Reshaping a minibinder against a DinB family protein

The target is a DinB family protein from Radiobacillus, or possibly one domain of it. Its binding site spans two neighbouring stretches of chain, each part helix and part loop, which offer a mix of greasy side chains, charges and exposed backbone.

The target sequence is: MISSLEIYKKQRMYSWNKEGWFVPLSLSLEGLGATDAAWKPPQGGNTIWQMVNHMNYWNERILLGLNGKSYVSNLPNEDTFGDPGHAEDTSGWSDTLKRTHRIANEIEKMLDELTEEELQVLPVYKDLSEWMMHDAYHTGQIVLLRKLQGSWPMKRG

The starting design, an 86-residue minibinder, is: SRSAESINAIQQRYLDDFRENSPELPPREQQEAALYIRQAVRRAPSEELQRQLSEALRELLASGADFSGLSDEQYQEVLRAARAGQ

This is the structural model for those sequences.
């Protein structure tokens, strides 16, 4: 029987850096610069930079929970998106992406170190199945925005 | 394996945080805490931690917390866990 931990490790892999049925988050951001990350959709809505801020926020809360710490949000959801970014702020975008990679690596490390028994007794355990869908949801939005702005590789479709 | 020690540390940390904060928690968070603690009582690796977890549930029940968001089965599990070690 496949354990919850084994399922979650696979879901993180396909959500973060391995393409299966859909493009993972790391690949959806590949080759994206600050200008396109800060691009404002004409009809309104969040920039890609804001979507990445939002995922970094929630993934860091989950990482706290995996470490046995309080993970309850102290921000309203709308505040988790942060600033839309700036087209010329290449260092800010680079720092945002470094945070994304660091959090993903630390989550992978925690899931590799935890036993199924430890995972099941963490307070965050009740939230993990829903959380696993969150990155894939926003990755789909990122790919769509890149298609709309012209920054998505044509050969990928 | 170190699983029993790790579980004890996780549950003890949760219990300490709960006792520090519980009077100020909104009803939904009190209900979530009750649901966690009743499972933690069953999984507690030591009798002392089990007794402390049960005591925390009894204190929450005595405080008049609102449990109307729980199913009947969940509420009965909370009551049973609160009586453990009495």
């Amino acid at each position: 029987m496949i354990s919850s931990l084994e399922i979650y490790k696979k879901q993180r892999m396909y959500s973060w850096n391995k393409e299966g049925w859909f493009v993972p988050l790391s690949l959806s951001l590949e080759g994206l610069g600050a200008t396109d990350a800060a691009w404002k959709p004409p009809q309104g809505g969040n920039t890609i930079w804001q979507m990445v801020n939002h995922m970094n926020y929630w993934n860091e809360r989950i990482l706290l929970g995996l470490n046995g710490k309080s993970y309850v949000s102290n921000l309203p959801n709308e505040d988790t998106f942060g600033d839309p970014g700036h087209a010329e702020d290449t260092s800010g975008w680079s720092d945002t992406l470094k945070r994304t990679h660091r959090i993903a690596n630390e989550i992978e490390k925690m899931l590799d170190e935890l036993t199924e028994e430890e995972l099941q007794v963490l307070p965050v355990y009740k939230d993990l199945s829903e959380w696993m869908m969150h990155d894939a949801y926003h990755t789909g939005q990122i790919v769509l925005l890149r298609k709309l702005q012209g920054s998505w590789p044509m050969k990928r479709g | 394996s170190r699983s029993a020690e790790s579980i004890n540390a996780i549950q003890q940390r949760y219990l300490d945080d709960f006792r520090e904060n519980s009077p100020e928690l909104p009803p939904r968070e009190q209900q979530e805490a009750a649901l966690y603690i009743r499972q933690a009582v069953r999984r507690a690796p030591s009798e002392e931690l089990q007794r402390q977890l049960s005591e925390a549930l009894r204190e929450l029940l005595a405080s008049g917390a609102d449990f109307s968001g729980l199913s009947d089965e969940q509420y009965q599990e909370v009551l049973r866990a609160a009586r453990a070690g009495q």

All structures and outcomes here are model predictions, untested in the lab.

On the target, one stretch runs from N67 to N74 and the other from E117 to K126. In the binder's first helix, S6 hydrogen bonds to target E118, I7 lies against target E117 and V121, and I10 against target V121 and L122. Further along, binder R13 bonds to the backbone of target G68, and binder Y14 rests on target P123. From the binder's second helix, Y36 and R43 bond to the target backbone at V121 and Q120, respectively. Each new design is built from the current lead, the best so far, and compared with it.

What does I10P+R13E+E32Y do to the starting design? The modelled interface deteriorates, and the binder can no longer be placed reliably. Proline tends to disrupt a helix, here just where I10 meets target V121 and L122. Glutamate also cannot donate the hydrogen bond that R13 gives to the backbone of target G68. Either could matter more than the change at E32, which only grazes target K126.

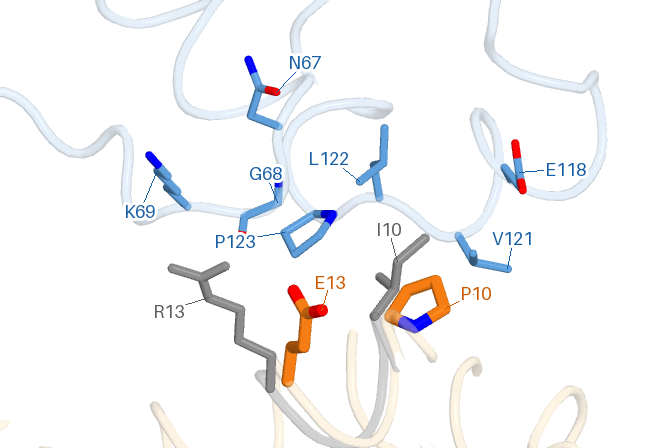
I10P and R13E laid onto the earlier pose near target G68, V121 and L122, with old side chains gray, new ones orange and target residues blue. These views use one predicted model apiece and draw its polar contacts as dashes; the text counts only contacts that most of the models share.

How does I10Y+Y14F+E32Y fare? It ranks lower, with no dependable binding position. Tyrosine is much bulkier than isoleucine and may not fit beside target V121 and L122. Y14F keeps the kind of ring that rests on target P123 but removes its hydroxyl. With E32Y present too, the loss cannot be assigned to one substitution.

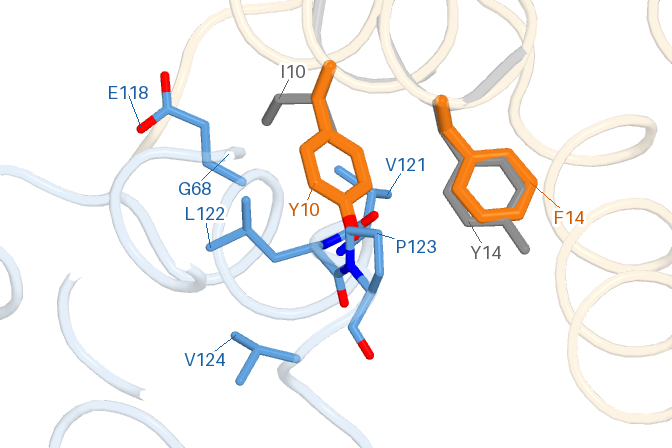
I10Y and Y14F laid onto the earlier pose near target V121, L122 and P123.

What happens with N8Q+D17S+P26S? This design comes out far ahead in the prediction and becomes the current lead, so all three substitutions carry forward. Binder D17, in the first helix, had no lasting target contact, whereas S17 nestles against target K69 and S70 and hydrogen bonds to the S70 backbone. Positions 8 and 26 stay clear of the target.

Nearby, binder Y14 gains a backbone-to-backbone bond with target G68 and a contact with S70, and binder N21 bonds to the backbone of target S70, although binder I7 loses touch with target V121. A small, neutral serine plausibly lets the helix approach the target loop more closely than a charged aspartate does, but no design tests it alone.

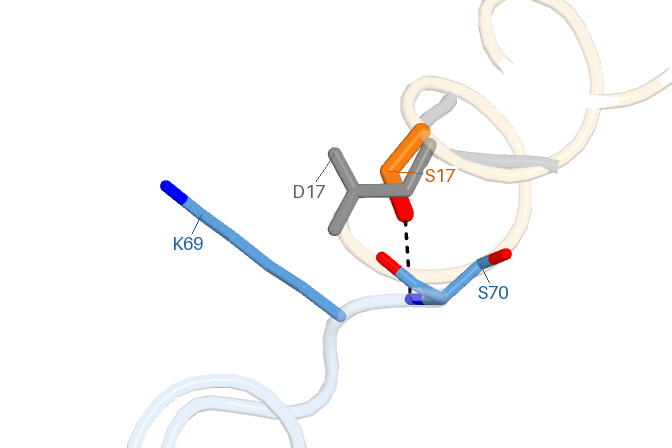
D17S beside target K69 and S70, with the old binder laid onto the new pose.

Where does N21Q+E24D+E29R leave the new lead? The design ranks far lower, and its docking becomes uncertain. In the lead, binder N21 hydrogen bonds to target S70, binder N21 and E24 touch target V72, and binder E29 bonds to both the backbone and side chain of target S73. Glutamine lengthens the reach, aspartate shortens it, and arginine swaps a hydrogen bond acceptor for a donor, so each may miss its partner.

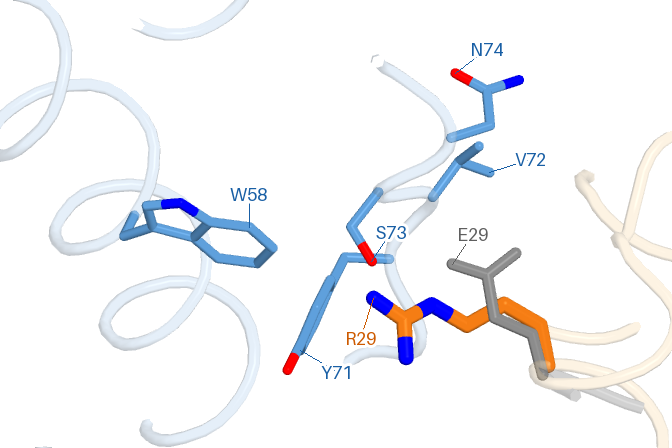
E29R laid onto the earlier pose near target V72, S73 and N74.

What about L25D+E29H+R43M? The modelled interface deteriorates sharply, leaving no trustworthy arrangement of the two chains. L25, in the binder loop between the first two helices, skims target S70, Y71 and V72, a partly greasy surface that probably suits aspartate poorly. Histidine may not reproduce the grip of E29 on target S73. Binder R43 has no persistent target contact in this lead.

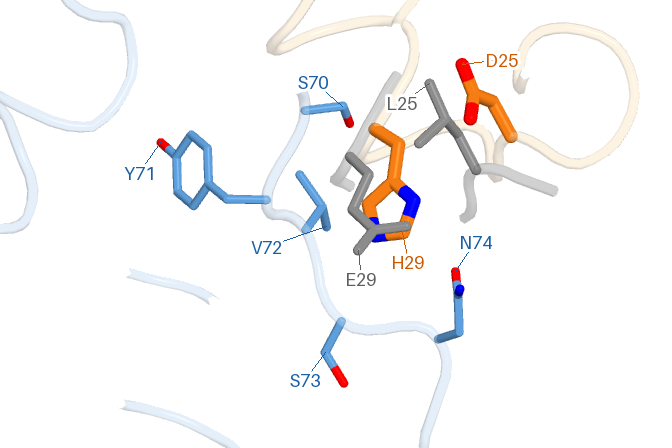
E29H and L25D beside the target loop from S70 to N74.

How does the binder respond to I10V+F18Y+R43S? It falls far behind in the prediction, though the chains still dock. Binder I10 touches target E118 and L122, while the shorter valine reaches only L122, and binder I7 loses its contact with target E117. Position 18 brushes target S70 with either ring, and neither R43 nor S43 holds on to the target. Thinner packing along the first helix is a plausible cause.

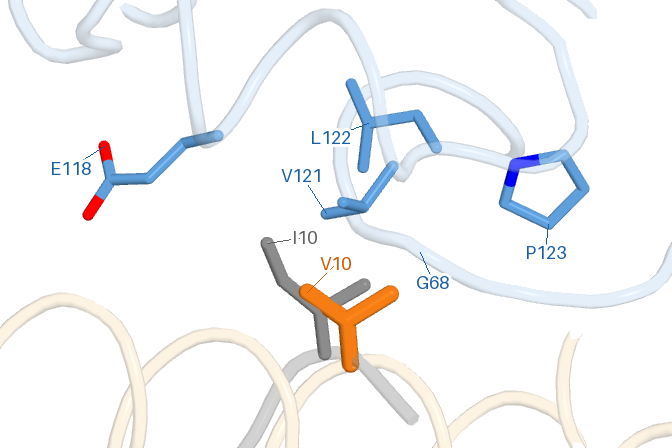
I10V near target E118, V121 and L122.

What comes of I10L+E24M+E29T? The design ranks much lower, and the prediction cannot settle on a placement. Leucine is as large and greasy as isoleucine but branches differently, which may alter the fit against target E118 and L122. Methionine replaces the glutamate beside target V72, and threonine is probably too short to reach target S73 as E29 does.

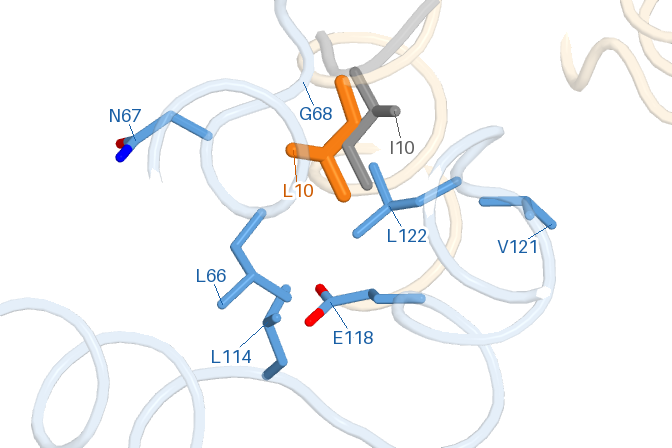
I10L near target E118, V121 and L122.

What is the effect of F18I+Y36F+R43L? The modelled interface deteriorates badly, with the binder's position left unresolved. Binder Y36 lies against target L122 and P123 and hydrogen bonds to the V121 backbone. Phenylalanine keeps the ring but lacks the hydroxyl for that bond. This makes it the clearest suspect, since binder F18 and R43 make little or no target contact here.

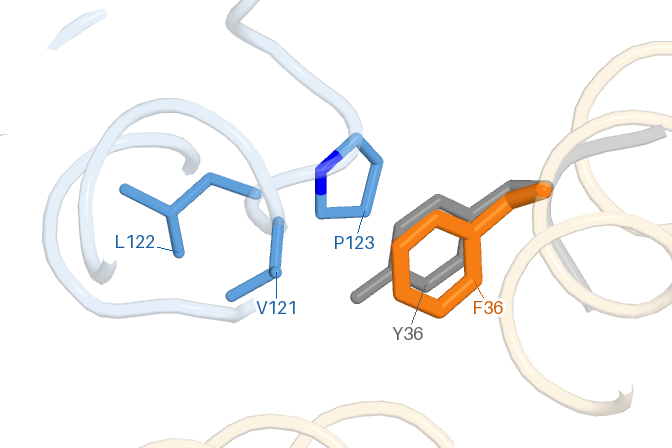
Y36F beside target V121, L122 and P123.

How does E29D+Y36H+R38E compare with the current lead? It comes out far behind, without a convincing docked structure. Aspartate preserves the charge of E29 but has less reach toward target S73. Histidine can hydrogen bond, yet is shorter than tyrosine and may fall short of the backbone of target V121. R38E reverses a charge at a position with no stable target contact.

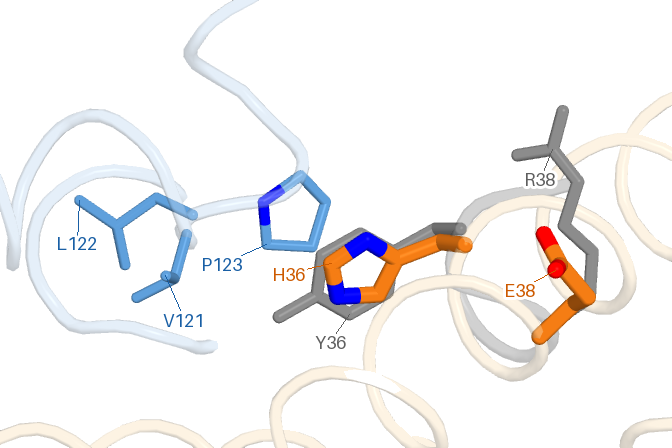
Y36H and R38E, with target V121, L122 and P123.

What does R13H+E24H+E32W bring? A much lower rank, and no clear binding geometry. In this lead, binder R13 bonds to the backbone of target N67, and binder E32 forms a salt bridge with target K126. Histidine lacks arginine's reach, and neutral, bulky tryptophan cannot make a salt bridge. The contact between binder E24 and target V72 may suffer too.

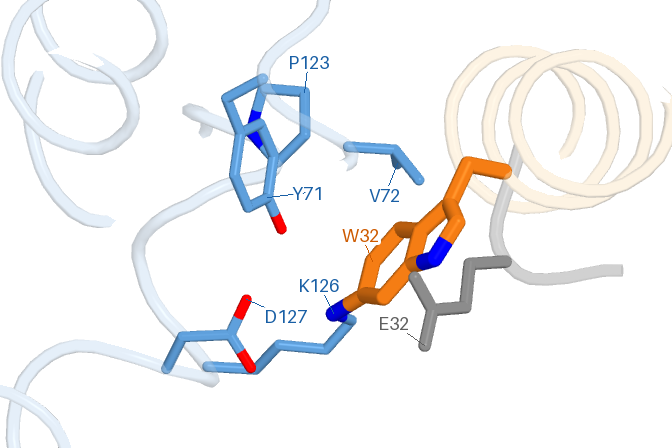
E32W near target Y71, P123 and K126.

What happens under S3A+S17R+Y36L? The design drops far behind in the prediction, and its placement is unreliable. Alanine removes the hydroxyl that binder S3 uses to bond to target E117, and leucine removes the one that binder Y36 offers to target V121. Arginine puts a long, positive side chain where S17 sits close to target K69 and S70, which could bring both crowding and repulsion.

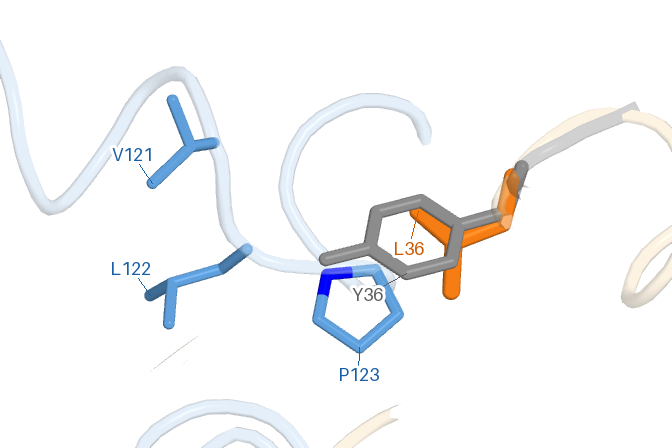
Y36L laid onto the earlier pose beside target V121, L122 and P123.

How does S6N+E29P+E32L turn out? The modelled interface deteriorates steeply, and no well-supported complex emerges. Proline cannot replace the hydrogen bonds from E29 to target S73, and leucine gives up the charge pairing of E32 with target K126. Asparagine could still bond to target E118, as S6 does, but needs more room.

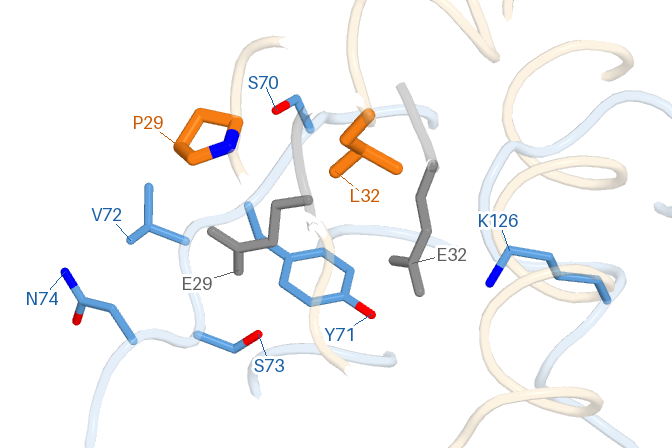
E29P and E32L laid onto the earlier pose near target S73 and K126.

Where does S6D+I7L+E24S land? Far lower in the ranking, with the docking in doubt. Aspartate replaces a hydrogen bond donor with a negative charge beside target E118, so repulsion is a reasonable guess. Leucine reshapes the side chain lying against target E117, and serine offers target V72 less surface than E24 does.

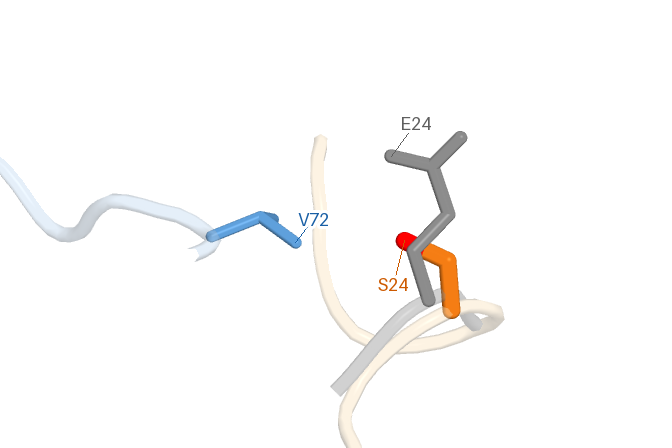
E24S laid onto the earlier pose beside target V72.

What is the result of Y14F+N21R+E29L? The design comes out a long way behind and has no reliable orientation on the target. The bond from binder Y14 to target G68 runs between backbones, so phenylalanine could in principle keep it. The other changes are easier to read: arginine is much longer than the N21 that bonds to target S70, and leucine has no polar group for target S73.

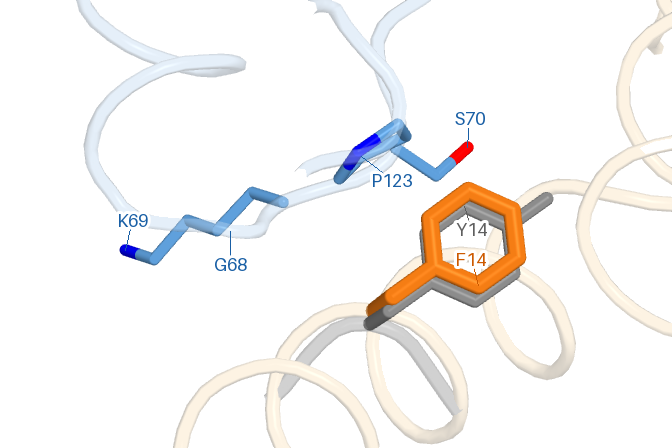
Y14F laid onto the earlier pose near target G68, S70 and P123.

And Y14L+S17T+F18S? This design also ranks far lower, with no secure placement. Leucine removes the ring that lies against target S70 and P123. Threonine keeps the hydroxyl of S17 but adds a methyl group where space beside target K69 and S70 may be tight. F18 only grazes target S70, though shrinking it could disturb the binder's own fold.

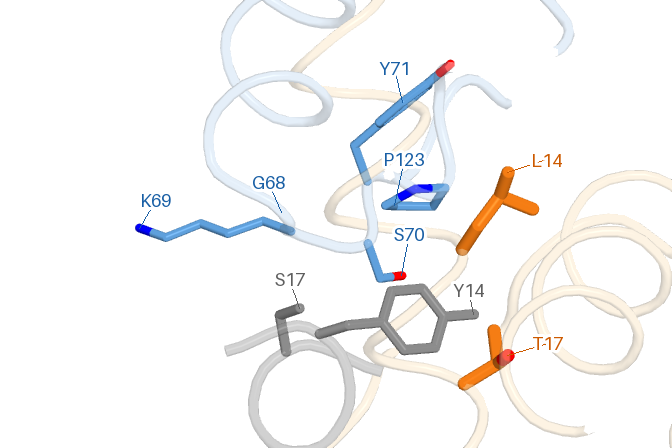
Y14L and S17T laid onto the earlier pose near target K69, S70 and P123.

What does Q11M+S22A+Q30L do? The modelled interface improves, and the design becomes the current lead with all three substitutions kept. Unlike Q11, binder M11 makes glancing contact with target V121, while positions 22 and 30 remain off the interface. Binder I7 regains target V121, and binder L25 replaces E24 against target V72. Both target valines thus gain greasy neighbours, which may explain the gain. Alanine and leucine might also steady the binder's helices, but the contacts cannot show that.

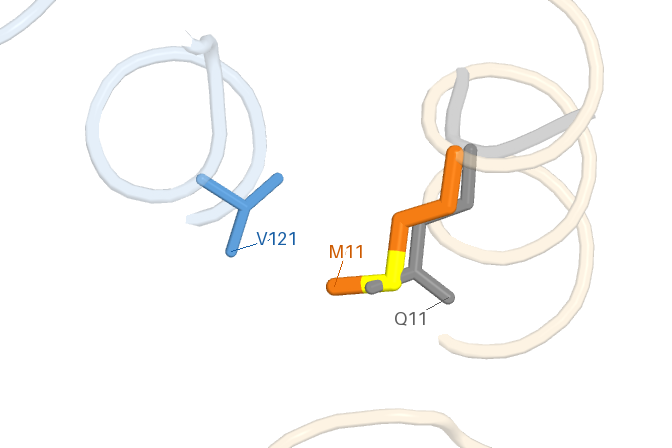
Q11M beside target V121.

How does I10T+F18T+N21T perform on this lead? It ranks much lower, and the chains find no dependable fit. Binder I10 now touches target E118, V121 and L122, a mostly greasy contact that a smaller, polar threonine probably fills poorly. At position 21, threonine lacks the amide that bonds to target S70. F18T removes a ring at the edge of the interface.

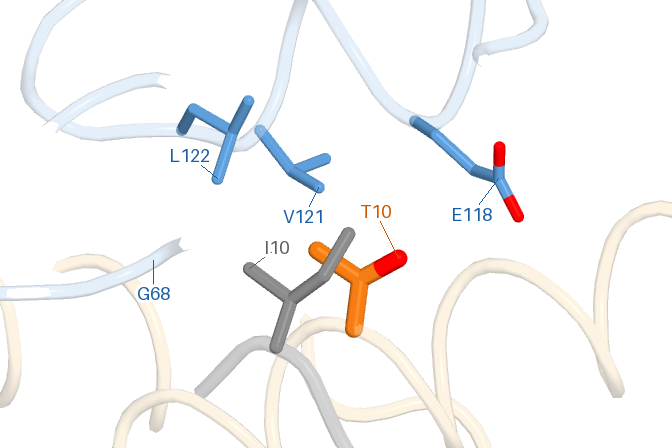
I10T near target E118, V121 and L122.

What follows from I7E+E24D+L25N? The design falls far behind in the prediction, its binding position undetermined. Glutamate brings a negative charge to where I7 meets target E117 and V121, and asparagine puts a polar group where L25 covers target V72. Both are likely mismatches. Binder E24 bonds to target N74 through its own backbone, so the contacts say little about E24D.

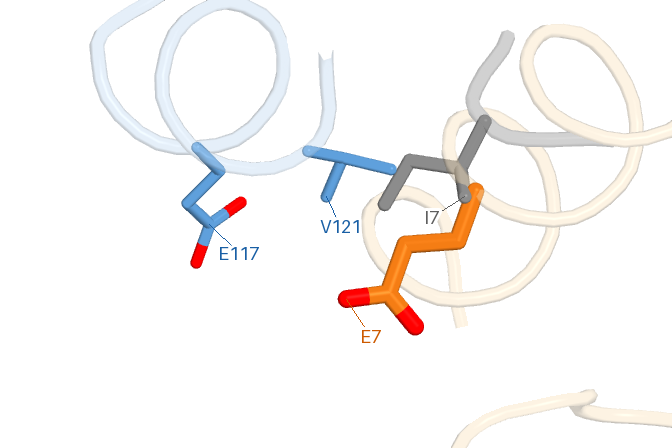
I7E beside target E117 and V121.

The best design overall combines N8Q+D17S+P26S with Q11M+S22A+Q30L. It ranks far higher than the start, and its interface is predicted with confidence.

Its sequence is: SRSAESIQAIMQRYLDSFRENAPELSPRELQEAALYIRQAVRRAPSEELQRQLSEALRELLASGADFSGLSDEQYQEVLRAARAGQ

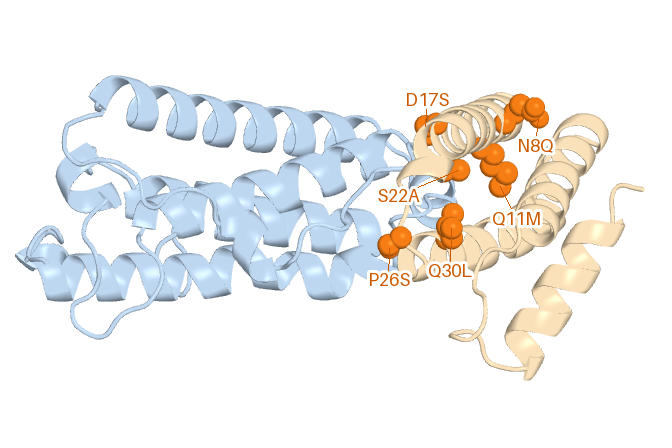
The whole final complex, with the target pale blue, the binder pale orange and side chains that differ from the start as orange spheres.

Because substitutions always came in groups, the preferences at single positions are inferences. The predictions favor greasy binder side chains around the target's valines: I7 and I10 against V121, with I10 also reaching L122, and L25 against V72. Every design that replaces I10 ranks lower, even with valine or leucine. They also favor binder tyrosines at 14 and 36 against target P123, with the Y36 hydroxyl bonding to the backbone of target V121.

Along the target loop, the predictions favor polar side chains of the right length: a small S17 and the N21 amide for target S70, and E29 for target S73. Binder S3 and S6 supply hydroxyls to target E117 and E118, while binder R13 and R43 reach the target backbone at N67 and Q120.

The changes to avoid, by these predictions, are negative charges beside target E117 and E118, extra bulk at binder position 17, polar replacements for I7, I10 or L25, and swaps that alter the reach of a hydrogen bonding side chain. Both predicted gains come from changing positions that had no lasting target contact while keeping the side chains already at the interface.